# Designing a minibinder against a bacterial antitoxin subunit

The target is the antitoxin subunit of a bacterial toxin-antitoxin system.

Target sequence: MIGETFQTLDLHLGRADKAYHEVILFSEALDVQALDDFEKVKVIDSFIFRFIKIQDLMGNKLFREVLQALGEYQSSMSMLDVLDRLEQLELLKSAELWMDYSNLRNVLTHEYPDNREEVLEGIQLALKVFPEMKRIQRDMRKYAKNKGLLEDK

Starting binder: HRERSPLTRAYYRRYRRLNRDFRPYRRAYERRLRALERRLAATSDGAEAAALSAEIRRLKRRYIAAFAVYLLEALEIFELIYEDEDRN

This is the structural model for those sequences.
């Protein structure tokens, strides 16, 4: 049920948003030495973990469930088919841009011990992408509510 | 039948051109990365493994830099789309 998915997203978004604002406070001074600062790394890791979780939940669950609620989902649809259909329905502005967000998350996972400069670039990009992911979720929630697909929260 | 303004349609065209121009670079990166990763997985030579790992790191660094420029331009275009839609 998409209502439960939105509730789970609200939890992750709330925690991600808190970490986001903490990372923003030091992001202009972020360098490879910050990756040795335990307190900064804790906040960064919290943000990145939630960022990836939100992206997975949206792309692998929410998007499919929205199409299911509209009667537009077929089990033969690939991830790309789901994104394309959402774009056609104007629920997602660009399937291609969402795939770019997916490419970003792949760069962020499990590679930072030996690629500090790459990790820093990825973190800075995630900070720019995160507000956009929030906007997408908000717009889909508004659409689902207006269509009577979820209970008023 | 069209609910988007001419300006918003122009911004979407800009984005599609930006993405189309970046695609060959992304495909070349993905092809090269896959080839290097296959060689790394296949080698038992420590010196070769170290050299391949270093090349993979350099390739990823160059790609993320180019991807960052591309993605920030895309995000700017979509901010213009949001602004136009808010006015209309």
């Amino acid at each position: 049920m998409i209502g439960e998915t939105f509730q789970t997203l609200d939890l992750h978004l709330g925690r991600a948003d808190k970490a986001y604002h903490e990372v923003i406070l030091f992001s202009e001074a972020l360098d490879v030495q910050a990756l040795d600062d335990f307190e900064k790394v804790k906040v960064i890791d919290s943000f990145i973990f939630r960022f990836i979780k939100i992206q997975d939940l949206m792309g692998n669950k929410l998007f499919r469930e929205v199409l299911q609620a509209l009667g537009e989902y077929q089990s033969s649809m690939s991830m790309l088919d789901v994104l394309d259909r959402l774009e056609q329905l104007e629920l997602l502005k660009s399937a291609e841009l969402w795939m770019d967000y997916s490419n970003l998350r792949n760069v962020l996972t499990h590679e930072y011990p030996d690629n500090r400069e790459e990790v820093l670039e990825g973190i800075q990009l995630a900070l720019k992408v995160f507000p956009e992911m929030k906007r997408i979720q908000r717009d889909m929630r508004k659409y689902a509510k207006n269509k009577g697909l979820l209970e008023d929260k | 039948h069209r609910e988007r303004s001419p300006l918003t349609r122009a911004y979407y065209r800009r984005y599609r051109r930006l993405n189309r121009d970046f695609r060959p670079y992304r495909r070349a990166y993905e092809r090269r990365l896959r080839a290097l990763e296959r060689r790394l997985a296949a080698t038992s030579d420590g010196a070769e493994a170290a050299a391949l790992s270093a090349e993979i790191r350099r390739l990823k660094r160059r790609y993320i830099a180019a991807f960052a420029v591309y993605l920030l331009e895309a995000l700017e275009i979509f901010e213009l789309i949001y602004e136009d839609e808010d006015r209309n």

All structures and binding changes here are computed predictions, with no measurement to confirm them.

## The middle of helix 2

The first candidate makes the binder substitutions E3A/R23E/F67A/L71V. E3 has no lasting target contact, and R23 forms a salt bridge with target E96. F67 rests against target D100, L104 and L125, and L71 against Y101.

The result is a predicted loss. A67 only grazes target L104, V71 shifts to L97 and L125, and E23 faces the like-charged E96. Reduced packing and charge repulsion are both plausible causes, but cannot be separated here.

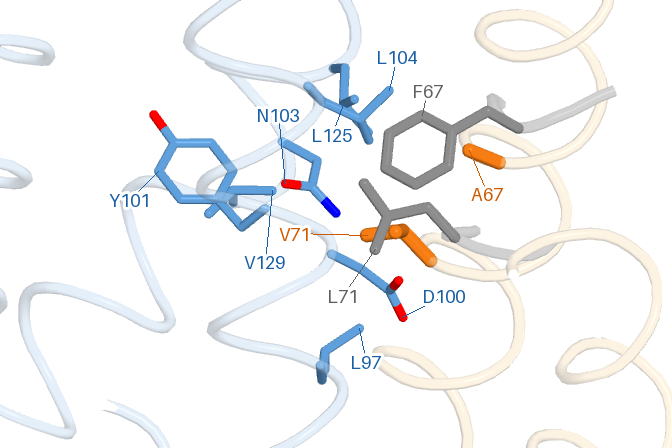
L71V and F67A near target Y101, L104 and L125, with old side chains gray, new ones orange and target residues blue. Each close-up shows one of several predicted models, with close polar atoms joined by dashes; the text goes by what most predictions agree on, which may be fewer bonds.

Next, again from the starting design, comes F67L/L75M. F67 covers target D100, L104 and L125, while L75 meets Y101 and K128. A large predicted loss follows. L67 keeps only target L125, and M75 trades Y101 for V129. Both substitutions preserve hydrophobicity, so shape probably matters too.

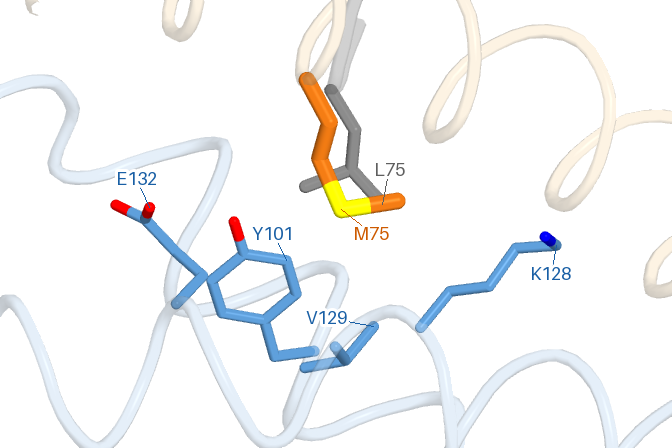
L75M beside target Y101, K128 and V129.

## Along helix 2

I64Y replaces an isoleucine touching target V107, E118 and E121. Predicted binding is about unchanged, so the substitution is not kept. The tyrosine retains only target V107, suggesting that the glutamate contacts add little.

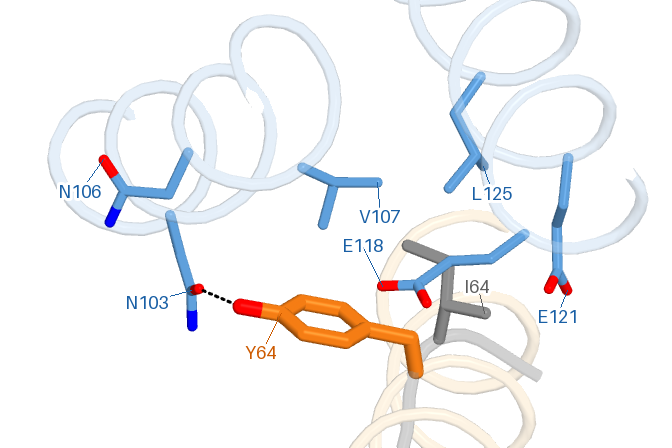
I64Y with target V107, E118 and E121.

At the helix's C-terminal end, E85I replaces the salt-bridge partner of target K93. This comes out roughly neutral in the prediction, and E85 stays. Isoleucine hardly reaches the lysine, so the bridge seems dispensable, as solvent-exposed ones often are.

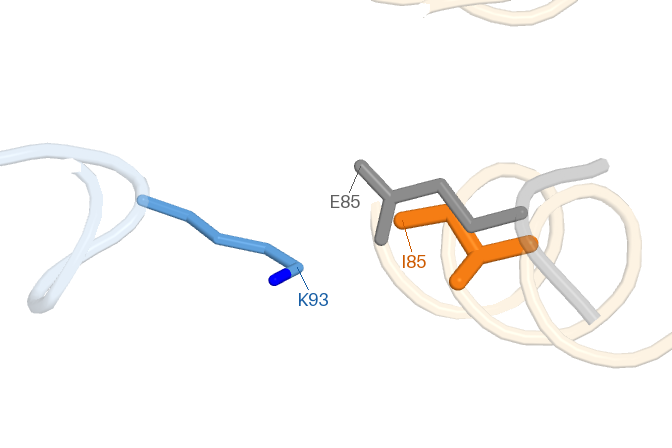
E85I next to target K93.

N19Y/R57Q/L75D/Y82D spans both helices. N19 brushes target E96 and D100, and R57 brushes D114 and N115. L75 sits against target Y101 and K128, and Y82 against K93 and R135.

The predicted loss is large. No reliable bound arrangement emerges, so the new contacts are unknown. One suspect is D75, since burying a charge in place of leucine is costly, but any of the substitutions could contribute.

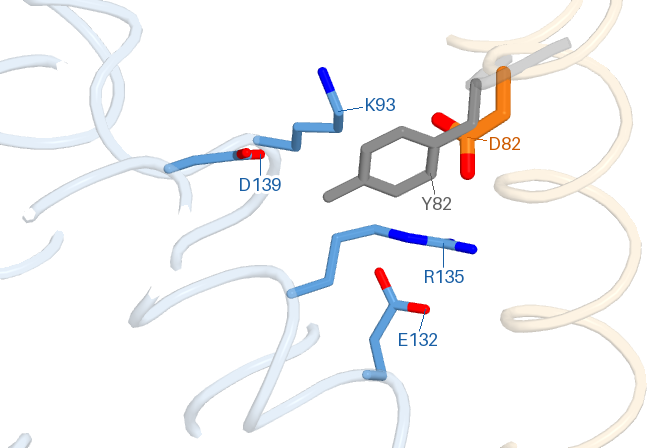
Y82D laid onto the earlier design's pose, near target K93, E132 and R135.

In A65K/A68F, two alanines grow. A65 has no consistent partner, and A68 touches target E121 and L125. This candidate brings a predicted gain and becomes the best design so far.

F68 spreads across target V107, E121, G122 and L125, while K65 lies against E118. Glycine has no side chain, so target G122 probably leaves a hollow that a ring fills better than a methyl group. K65 may share the credit.

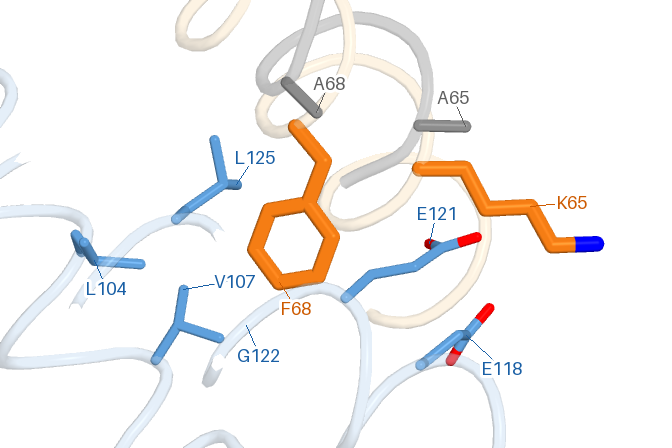
A68F and A65K among target V107, E118, E121, G122 and L125.

## Around target D100

Working from that design, Y70K swaps out a tyrosine that leans on target D100 and hydrogen-bonds to it. Little changes in predicted binding, and Y70 is retained. The lysine forms a salt bridge with the same aspartate, so one favorable interaction apparently replaces another.

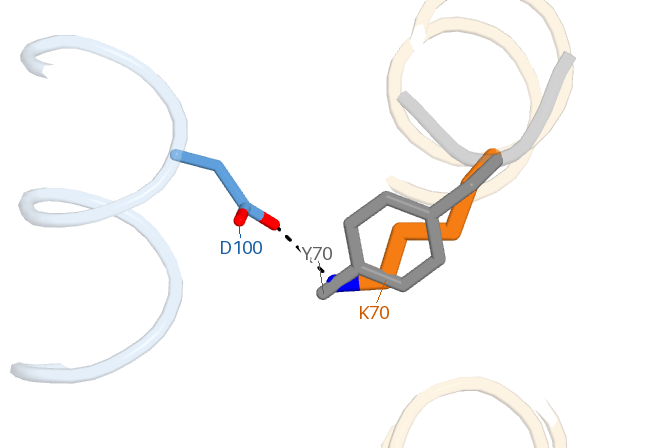
Y70K facing target D100.

The next candidate is Y15L/F67Y. On helix 1, Y15 contacts target E96 and L97, with hydrogen bonds to D100 and the L97 backbone. F67 now lies over target N103, L104 and V107.

Together they give a large predicted loss. L15 merely skims target K93, S94 and L97. Y67 hydrogen-bonds to the target backbone at D100 and L104 but leaves V107. The cost could come from removing Y15's interactions, from fitting a hydroxyl into a nonpolar site, or both.

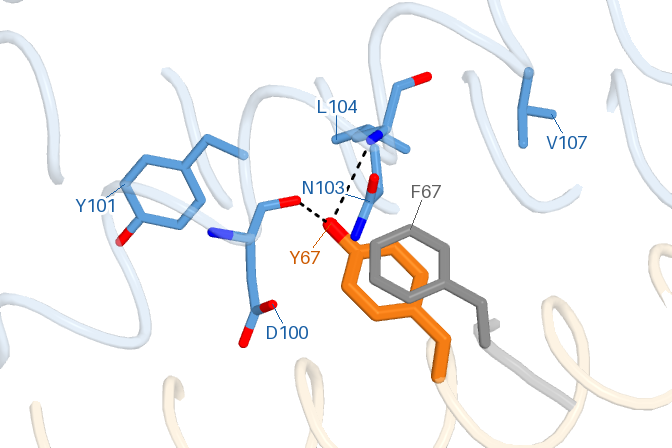
F67Y with target D100, N103, L104 and V107.

## The edge near target K93

R4Y alters a binder loop residue in marginal contact with target K93. The prediction is essentially level, and R4 remains. The tyrosine finds no stable partner, which suggests this position is peripheral.

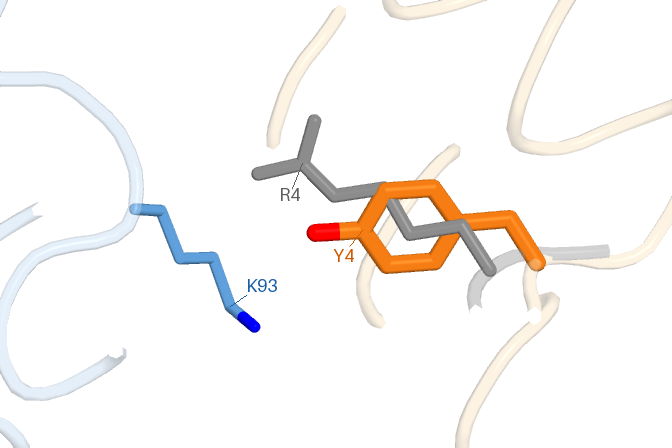
R4Y and target K93.

Y82R replaces a ring that contacts target K93, E132 and R135 and hydrogen-bonds to E132. The outcome is a predicted gain, and R82 joins K65 and F68 in the best design so far.

The arginine forms a salt bridge with target E132 while lying against R135. That attraction presumably outweighs the nearby like charge. As the only substitution, Y82R can take the credit.

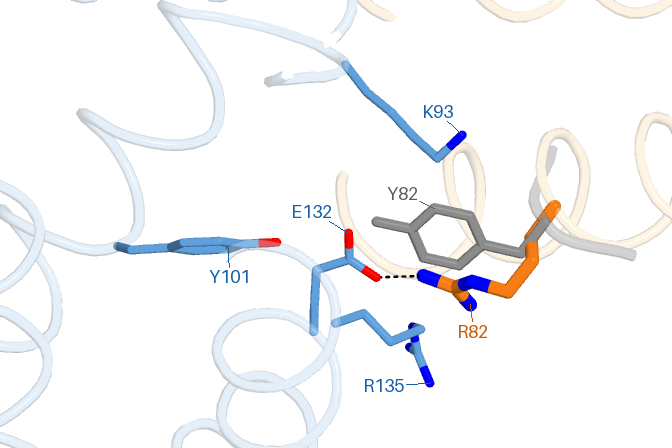
Y82R amid target K93, E132 and R135.

## The face around target V107 and L125

R16K/N19H/K60R/L72W changes two positions on each helix. R16 and K60 lack persistent contacts, N19 touches target E96, and L72 meets target L125 and K128. With a predicted gain, all four are carried forward.

W72 keeps the leucine's partners, adds target Q124 and hydrogen-bonds to E121. R60 makes a salt bridge with target E111. H19 still touches target E96, which K16 just brushes. The broad indole and the new charge pair look like the main contributors, though neither is tested alone.

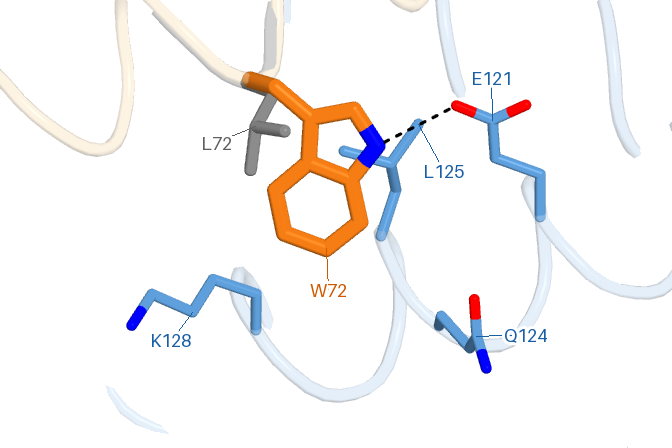
L72W against target E121, Q124, L125 and K128.

Now consider Y15W/I64L/A74P/E85V. Y15 engages target E96, L97 and D100, and I64 touches V107. A74 is just within reach of target L97 and D100, and E85 pairs with K93.

This set produces a large predicted loss, and the binder cannot be placed with confidence. Proline is a likely culprit, because it lacks the backbone NH needed within helix 2. Replacing Y15 may also hurt.

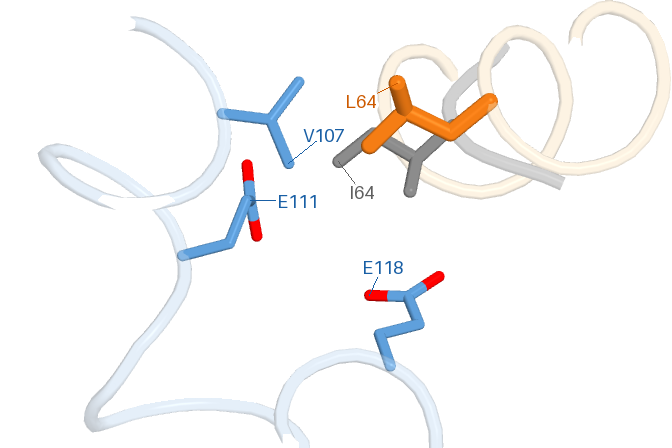
I64L laid onto the earlier design's pose, near target V107, E111 and E118.

F67H changes only the ring lying over target N103, L104 and V107. Here the prediction is a large loss. Histidine contacts and hydrogen-bonds to target D100 instead, and binder Y15 loses its bond to the L97 backbone. A polar contact seems a poor trade for nonpolar packing, consistent with the earlier candidates carrying alanine, leucine or tyrosine here.

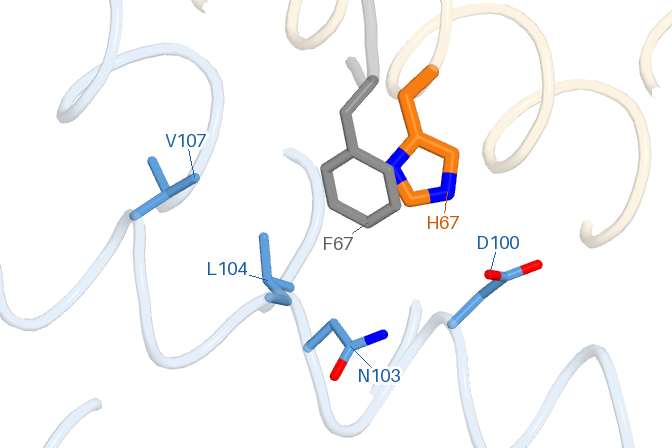
F67H beside target D100, N103, L104 and V107.

I64R/A74L enlarges I64, which touches target V107, and A74, which grazes L97 and D100. A large predicted loss results. R64 keeps target V107, reaches P113, hydrogen-bonds to the E111 backbone and pairs with E118, so its contacts do not explain the outcome. L74 settles onto target L97 while binder Y15 loses its packing there, hinting that the leucine crowds the tyrosine.

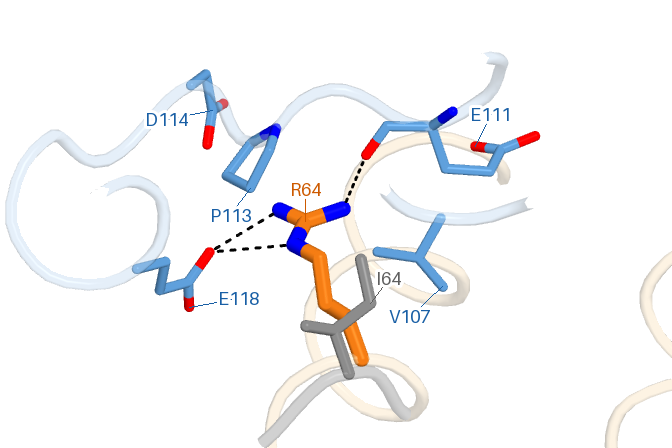
I64R with target V107, E111, P113 and E118.

F68K/A74I replaces the ring spanning target V107, E118, E121, G122 and L125, along with the alanine near L97 and D100. The pair registers a predicted loss. K68 hydrogen-bonds to the target E118 backbone and keeps E121 and L125, but gives up V107 and G122. I74 scarcely meets target L97, yet binder Y15 again loses packing there. A vacated hollow and a displaced Y15 could each contribute.

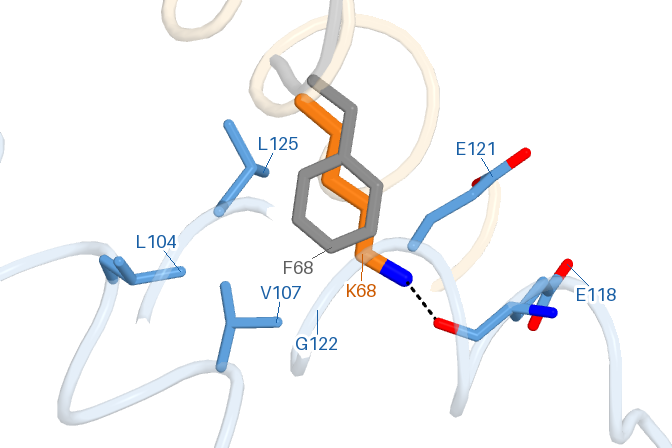
F68K near target V107, E118, E121, G122 and L125.

## The whole interface

The best design overall carries R16K/N19H/K60R/A65K/A68F/L72W/Y82R. It shows a large predicted gain over the start, with a confidently modelled interface.

Final binder: HRERSPLTRAYYRRYKRLHRDFRPYRRAYERRLRALERRLAATSDGAEAAALSAEIRRLRRRYIKAFFVYLWEALEIFELIREDEDRN

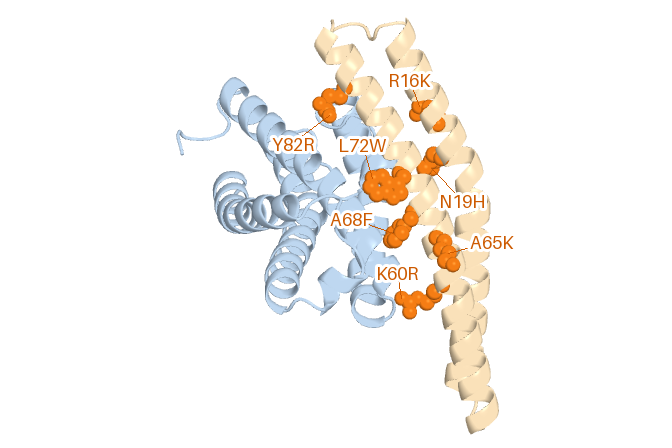
The final complex, with the target pale blue, the binder pale orange and side chains that differ from the start as orange spheres.

The predictions favor a nonpolar, aromatic-rich face on binder helix 2, covering target L104, V107, G122 and L125. Phenylalanine at 67 has the clearest support, since every candidate replacing it shows a predicted loss. F68 and W72 extend that face, although each arrives with other substitutions. L71 and L75 continue it, and F78, never varied, covers target K93, S94 and L97.

On helix 1, the models favor keeping Y15, whose ring and hydroxyl suit target L97 and D100. A small residue at binder position 74 appears to leave it room. At the edges they favor arginine near target glutamates, at 82 and possibly at 60, although the R82 bridge to target E132 is not evident in the final model. Positions 4, 64, 70 and 85 each tolerate the one substitution tried there alone.

The predictions argue against smaller or more polar residues at 67 and, less directly, against charge at 68 or 75 and bulk or proline at 74. In these candidates, new hydrogen bonds and salt bridges do not appear to repay lost packing at the center of the interface.